# Reshaping a minibinder's interface with a GRAM domain

The target is the GRAM domain of human oxidation resistance protein 1.

Target sequence: EAFTEKFLKINCKYITSGKGTVSGVLLVTPNNIMFDPHKNDPLVQENGCEEYGIMCPMEEVMSAAMYK

Starting binder sequence: SDGLSFKEKIEILAEILKRALKKNGKDPKEFFFFYLKSDIGAVLSSDPPPGTIRLTIHMIDPKTGEEFDLVLILKKSASNN

Backbone model:
Amino acid sequence: EAFTEKFLKINCKYITSGKGTVSGVLLVTPNNIMFDPHKNDPLVQENGCEEYGIMCPMEEVMSAAMYK
Amino acid sequence: SDGLSFKEKIEILAEILKRALKKNGKDPKEFFFFYLKSDIGAVLSSDPPPGTIRLTIHMIDPKTGEEFDLVLILKKSASNN
């Protein structure tokens, strides 16, 4: 259901494509995957939260791979 | 704040993504889980396909220090209105 409020929350770092990493939280439901950057991250303070916040409906996920 | 271990969260995350990709019509052979990261460097150094963005997420098990990288390819129009 669209209003299921239970988020899977995982502390993590978003690895940018050339500007280092941004600390934050990955928030996951069956319908959405989101990244919420920490306000105190140096890159967030430099470039703003809008540069690093991501919200994606699951139907727009084209591929996924997990490495360990 | 959570009743789940890191390992349980990773398993749930993988299951949610597998279900979403299956629902999106993606072949299960097109996604990779829980294996060697020898090829991840090439993926991170290349551009994602046109019209997409790559979301690369580094996670560390806080109890064991074990590291996981998740690489997602998302449609560029993925932001909420």
């Amino acid at each position: 259901e669209a209003f299921t409020e239970k988020f899977l929350k995982i502390n993590c770092k978003y690895i940018t494509s050339g500007k280092g990493t941004v600390s934050g939280v990955l928030l996951v439901t069956p319908n959405n995957i989101m990244f919420d950057p920490h306000k105190n991250d140096p890159l967030v303070q430099e470039n703003g939260c809008e540069e690093y916040g991501i919200m994606c409906p699951m139907e727009e996920v084209m591929s996924a791979a997990m490495y360990k | 704040s959570d009743g789940l271990s890191f390992k349980e969260k990773i398993e749930i995350l993988a299951e949610i993504l597998k279900r979403a990709l299956k629902k999106n019509g993606k072949d299960p052979k097109e996604f990779f889980f829980f294996y060697l990261k020898s090829d991840i460097g090439a993926v991170l150094s290349s551009d994602p396909p046109p019209g997409t963005i790559r979301l690369t997420i580094h996670m560390i098990d806080p109890k064991t220090g074990e590291e996981f990288d998740l690489v997602l390819i998302l449609k560029k129009s993925a932001s909420n209105n």

All structures and binding outcomes here are computed predictions, not laboratory measurements.

## The interface around target residues 59 to 68

The L21I/H58I/F68I/D69Y change is predicted to help binding. On the binder's third strand, Y69 keeps the backbone hydrogen bond to target Y67 and adds packing against target I15 and Y67, which plausibly suit a ring better than a carboxylate. I58 preserves the histidine's contacts, while I21, in the first helix, retains only target S63, and I68 only target K68. The changes share the credit, and this candidate becomes the reference, the design on which further changes are made.

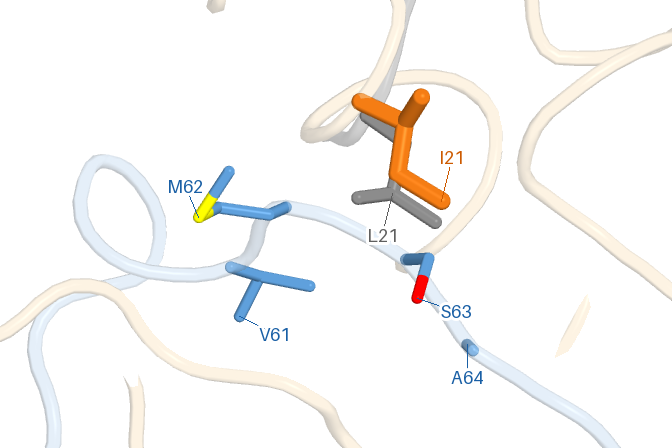
L21I beside target V61, M62, S63 and A64, with the old side chain gray, the new one orange and target residues blue. The close-ups each come from a single predicted structure, whose polar contacts are dashed; some don't hold up in repeat predictions, and the text doesn't count them.

Basically, A14F/F31H/F32W/F34M pushes predicted binding downward. Binder H31 and W32, leading into the first strand, keep their predecessors' contacts with target S63, A64 and M66. M34 adds target K68, and F14 only grazes target M66. Binder K26 loses target M62, but the contacts offer no clear explanation.

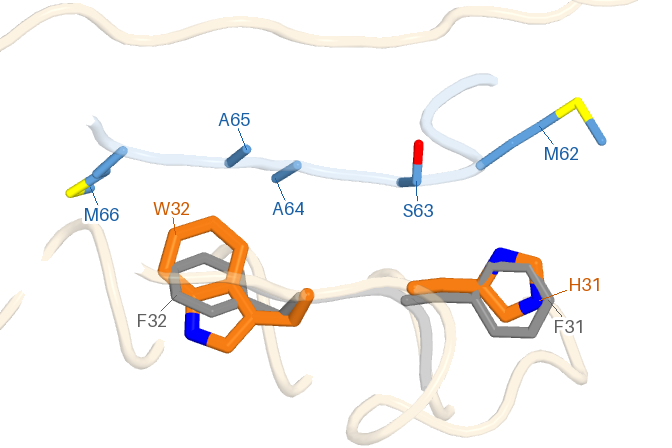
F31H and F32W alongside target residues M62 to M66.

Given K26Y/F33K/L36P/K75R, the candidate is expected to surpass the reference slightly in binding. On the third strand, R75 keeps its contacts with target E60 and M62 and adds a hydrogen bond to the backbone of target E59, perhaps through arginine's longer reach. Y26 still rests on target M62, and P36 remains peripheral. K33 loses backbone bonds to target A64 and M66 in this model, so gains and losses may partly cancel. All four changes carry forward into the new reference.

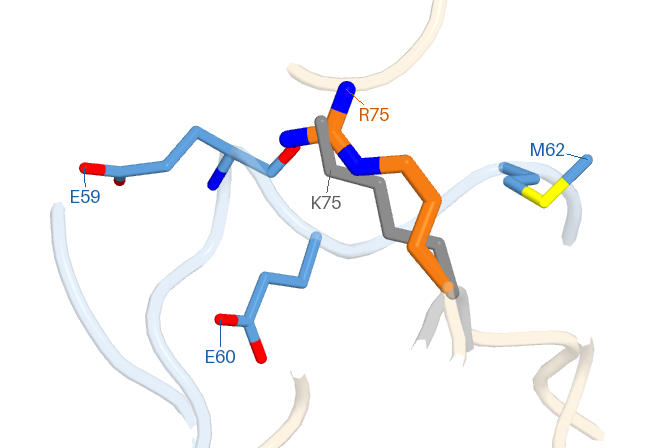
K75R with target E59, E60 and M62.

Swap in I21L/Y26P/I58L/V71D and the modelled binder probably ends up weaker. Each position sheds some packing: L21 and the loop residue P26 against target M62, L58 against target K13 and I15, and D71 against target Y67. The backbone bonds at binder positions 58 and 71 survive, suggesting that any cost comes from thinner side-chain coverage.

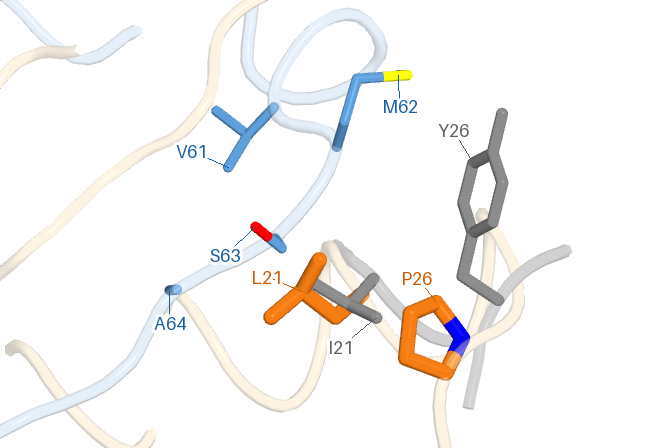
I21L and Y26P near target V61, M62, S63 and A64.

## The binder's strands and their neighbours

According to the prediction, the Y35K/T56L/P62K/A78E candidate binds far worse than the reference. K35 retains the tyrosine's contacts along target A65 to K68, and neither K62 nor E78 engages the target consistently. On the second strand, L56 bonds to the backbone of target K13 instead of I15, while the first helix loses contacts with target L8, K9 and I10. The binder may have shifted, though no single change can be blamed.

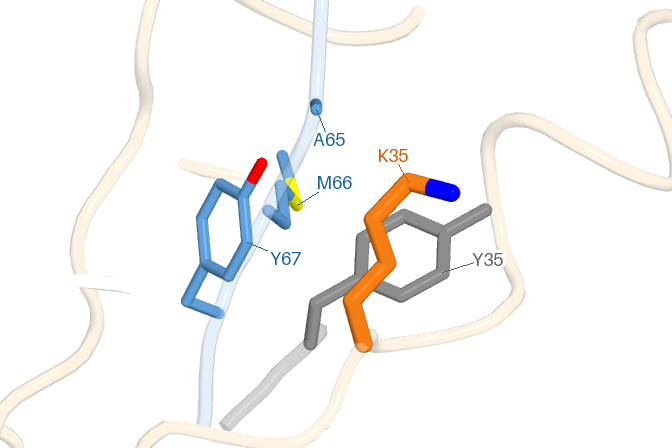
Y35K with target A65, M66 and Y67.

The A14K/F34I/A42K/M59L change is about neutral for predicted binding. K14 now reaches target M66 and I34 adds target Y67, whereas L59 keeps target I10 but lets go of M66. K42 stays clear of the target. These small exchanges appear to balance, and the reference stands.

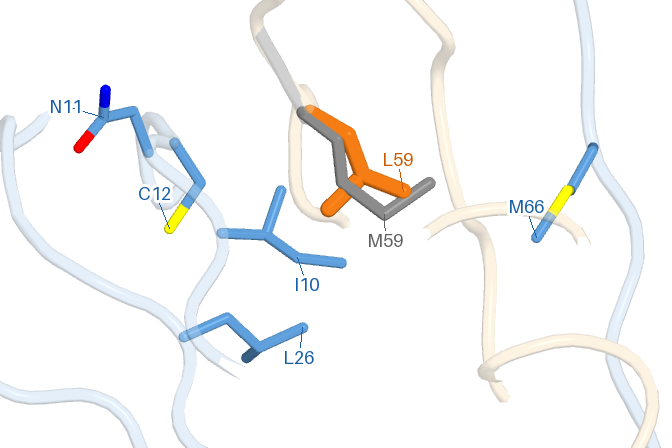
M59L among target I10, N11, C12, L26 and M66.

Basically, D2Q/I21H/T52Y/I60L sends computed binding downward. Binder I21 lies against target V61 through A64, but the more polar histidine finds no stable contact. Its helix neighbours suffer too: L17 leaves target M58, and N24 loses hydrogen bonds to the backbone of target M58 and E59. Since Y52 and L60 preserve their contacts and Q2 gains target E5, H21 is the likeliest cause.

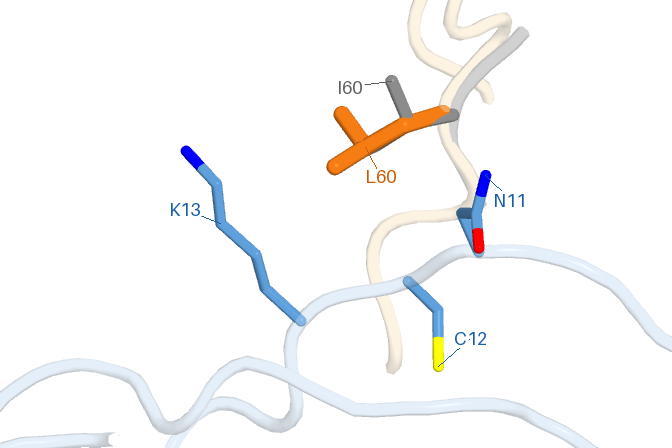
I60L next to target N11, C12 and K13.

Given Y69V/V71Y/L74V, the candidate is expected to fall short of the reference in binding. These third-strand positions keep their backbone bonds, and V74 still touches target C56 and V61. However, V69 no longer reaches target I15, and the tyrosine at 71 gains no new partner. This fits the idea that a ring at binder position 69 usefully spans target I15 and Y67.

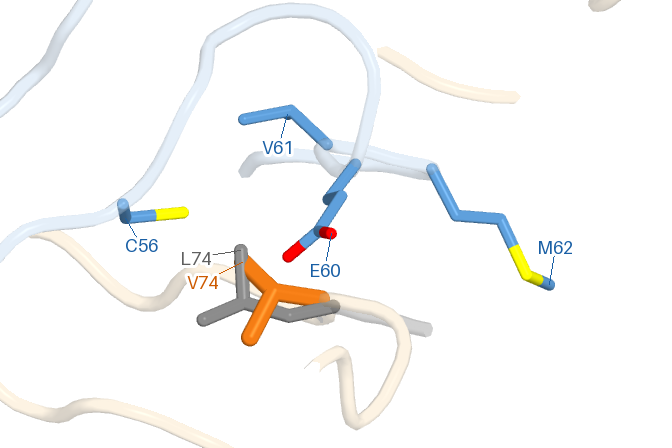
L74V with target C56, E60, V61 and M62.

## The target's hydrophobic face around L26

Swap in T56F/I57F/I58G and the binder is predicted to bind much like the reference. F57 gives up target C12 but adds target F35 and I54 to its contacts with Y14 and L26. G58 keeps the backbone bond to target K13 but has no side chain to cover K13 and I15, while F56 contacts target I15 as threonine does. A gain at 57 may offset a loss at 58, and the candidate is set aside.

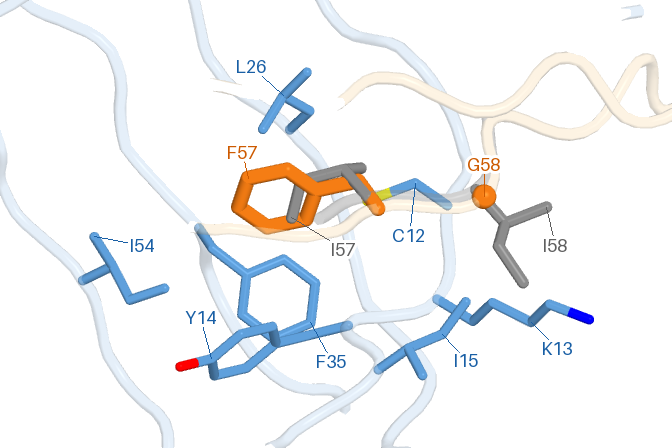
I57F and I58G with target C12 to I15, L26, F35 and I54.

According to the prediction, the L13M/I40V/L70Y/A78N candidate binds much more weakly than the reference. In the first helix, M13 keeps target V28 but trades target M66 for L8 and L26, and binder I10 also loses target M66. V40 and Y70 keep their partners, and N78 makes no lasting contact. A bulkier, hydroxyl-bearing Y70 might disturb the packing around target M66, but its effect cannot be separated from that of M13.

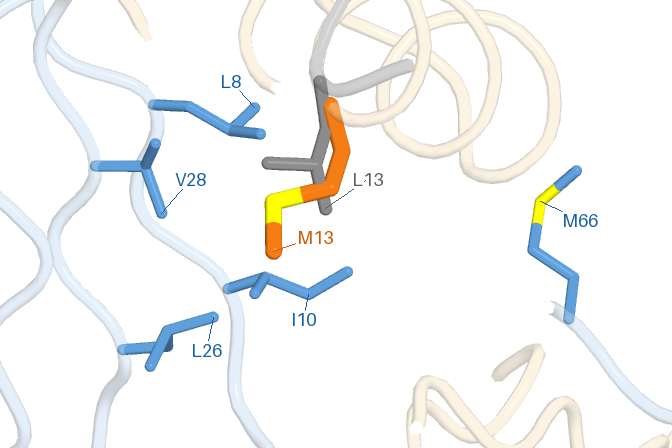
L13M among target L8, I10, L26, V28 and M66.

## The surface around target I15, Y67 and K68

The Y26K/D39L/I60V/V71D change is computed to be roughly neutral for binding, so the reference stays. K26 still meets target M62, and L39 target Y67. V60 and D71 lose their packing but hold their backbone bonds to target N11 and A65, respectively. Aspartate at binder position 71 thus seems tolerable, and need not explain the probable decline when it appeared earlier.

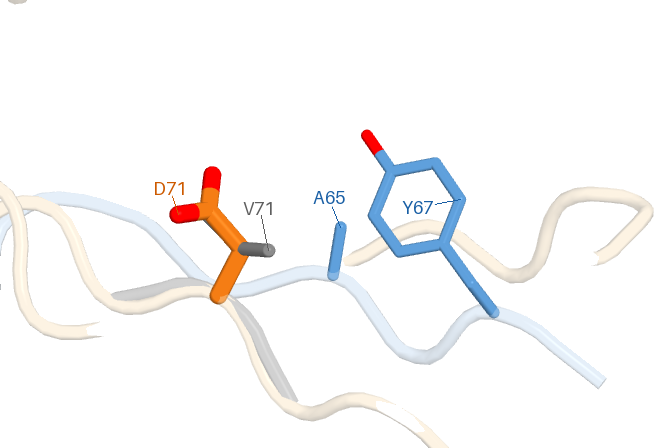
V71D beside target A65 and Y67.

Basically, F34D/P36L/I58V/P62L lowers predicted binding. D34 loses the phenylalanine's packing against target M66 and K68, and neighbouring binder Y35 loses its backbone bonds to both. V58 retains target K13 and I15, L36 only skims target K68, and L62 gains target N11. A loosened first strand is therefore a reasonable explanation.

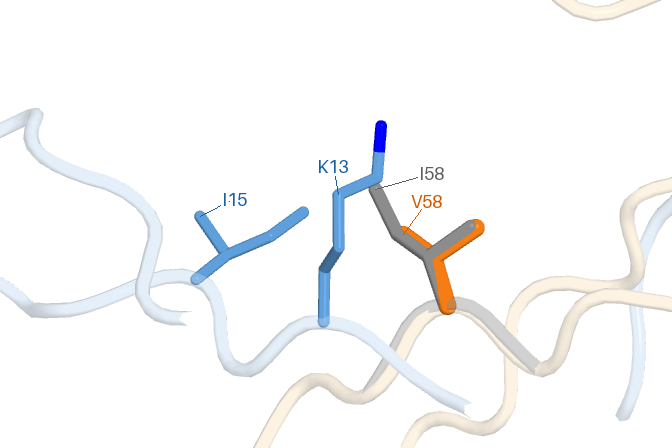
I58V with target K13 and I15.

Given F34D/Y35P/D39A/T56I, the candidate is expected to roughly equal the reference in binding. This time D34 forms a salt bridge with target K68. P35, lacking an amide hydrogen, loses the backbone bond to target M66 but keeps the one to K68, and A39 and I56 hold their contacts. The effect of F34D appears to depend on its neighbours. None of these changes is kept.

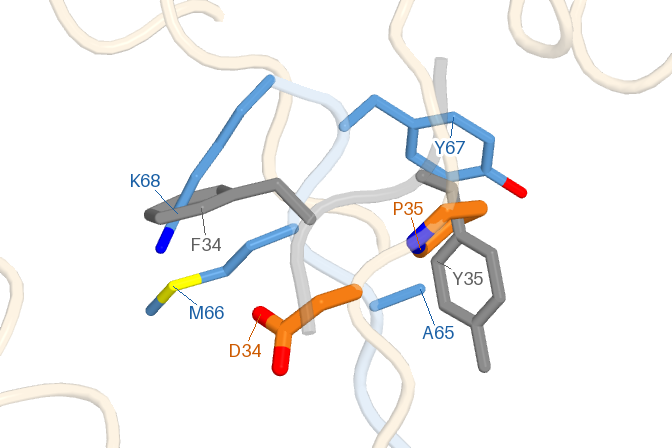
Y35P and F34D along target A65, M66, Y67 and K68.

## The binder's second strand

Swap in I53R/I57F/M59L and the binder ends up slightly stronger in the prediction. Where I53 has no consistent partner, R53 forms a salt bridge with target E60. F57 again nestles among target Y14, L26, F35 and I54, and L59 again keeps only target I10. Both of those changes appeared in neutral candidates, which points to the salt bridge without isolating it. All three are kept.

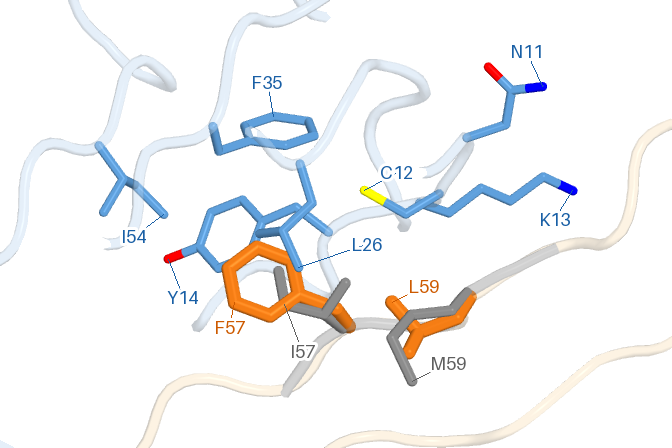
I57F and M59L with target N11 to Y14, L26, F35 and I54.

## The whole interface

The best design combines L21I/H58I/F68I/D69Y, K26Y/F33K/L36P/K75R and I53R/I57F/M59L. It is predicted to bind far better than the start, with a confidently modelled interface in which binder K33 does form backbone bonds to target A64 and M66.

Final binder sequence: SDGLSFKEKIEILAEILKRAIKKNGYDPKEFFKFYPKSDIGAVLSSDPPPGTRRLTFILIDPKTGEEIYLVLILRKSASNN

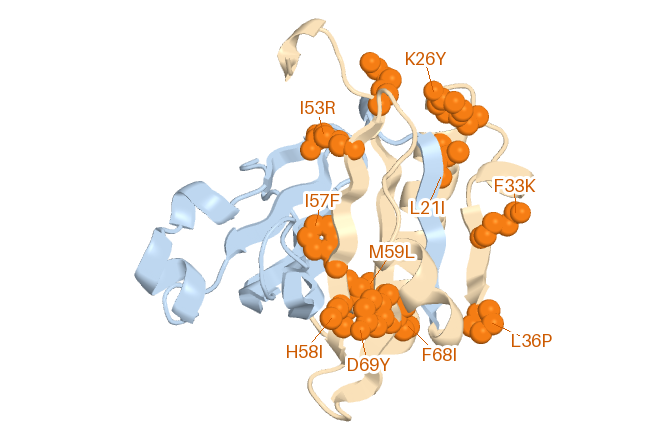
The final complex, with the target pale blue, the binder pale orange and side chains that differ from the start as orange spheres.

The predictions favor a binder that pairs its backbone with the target's strands. Binder positions 56, 58 and 60 bond to target I15, K13 and N11, while the first and third strands flank the target's C-terminal strand. Nonpolar side chains fill in around this framework: binder L13 and L70 at target M66, F57 near target L26, and an aliphatic residue at 21 beside target V61 and S63. The favored designs also place a tyrosine at 69 across target I15 and Y67, and arginines at 53 and 75 near the target's acidic E59 and E60.

Binder positions 26, 39, 59 and 60 appear to allow some variety. The predictions argue against combinations that put histidine at 21, shrink 69, disturb the packing around 13 and 70, or peel the first strand from the target. Because every candidate carries several changes, each of these preferences remains an inference.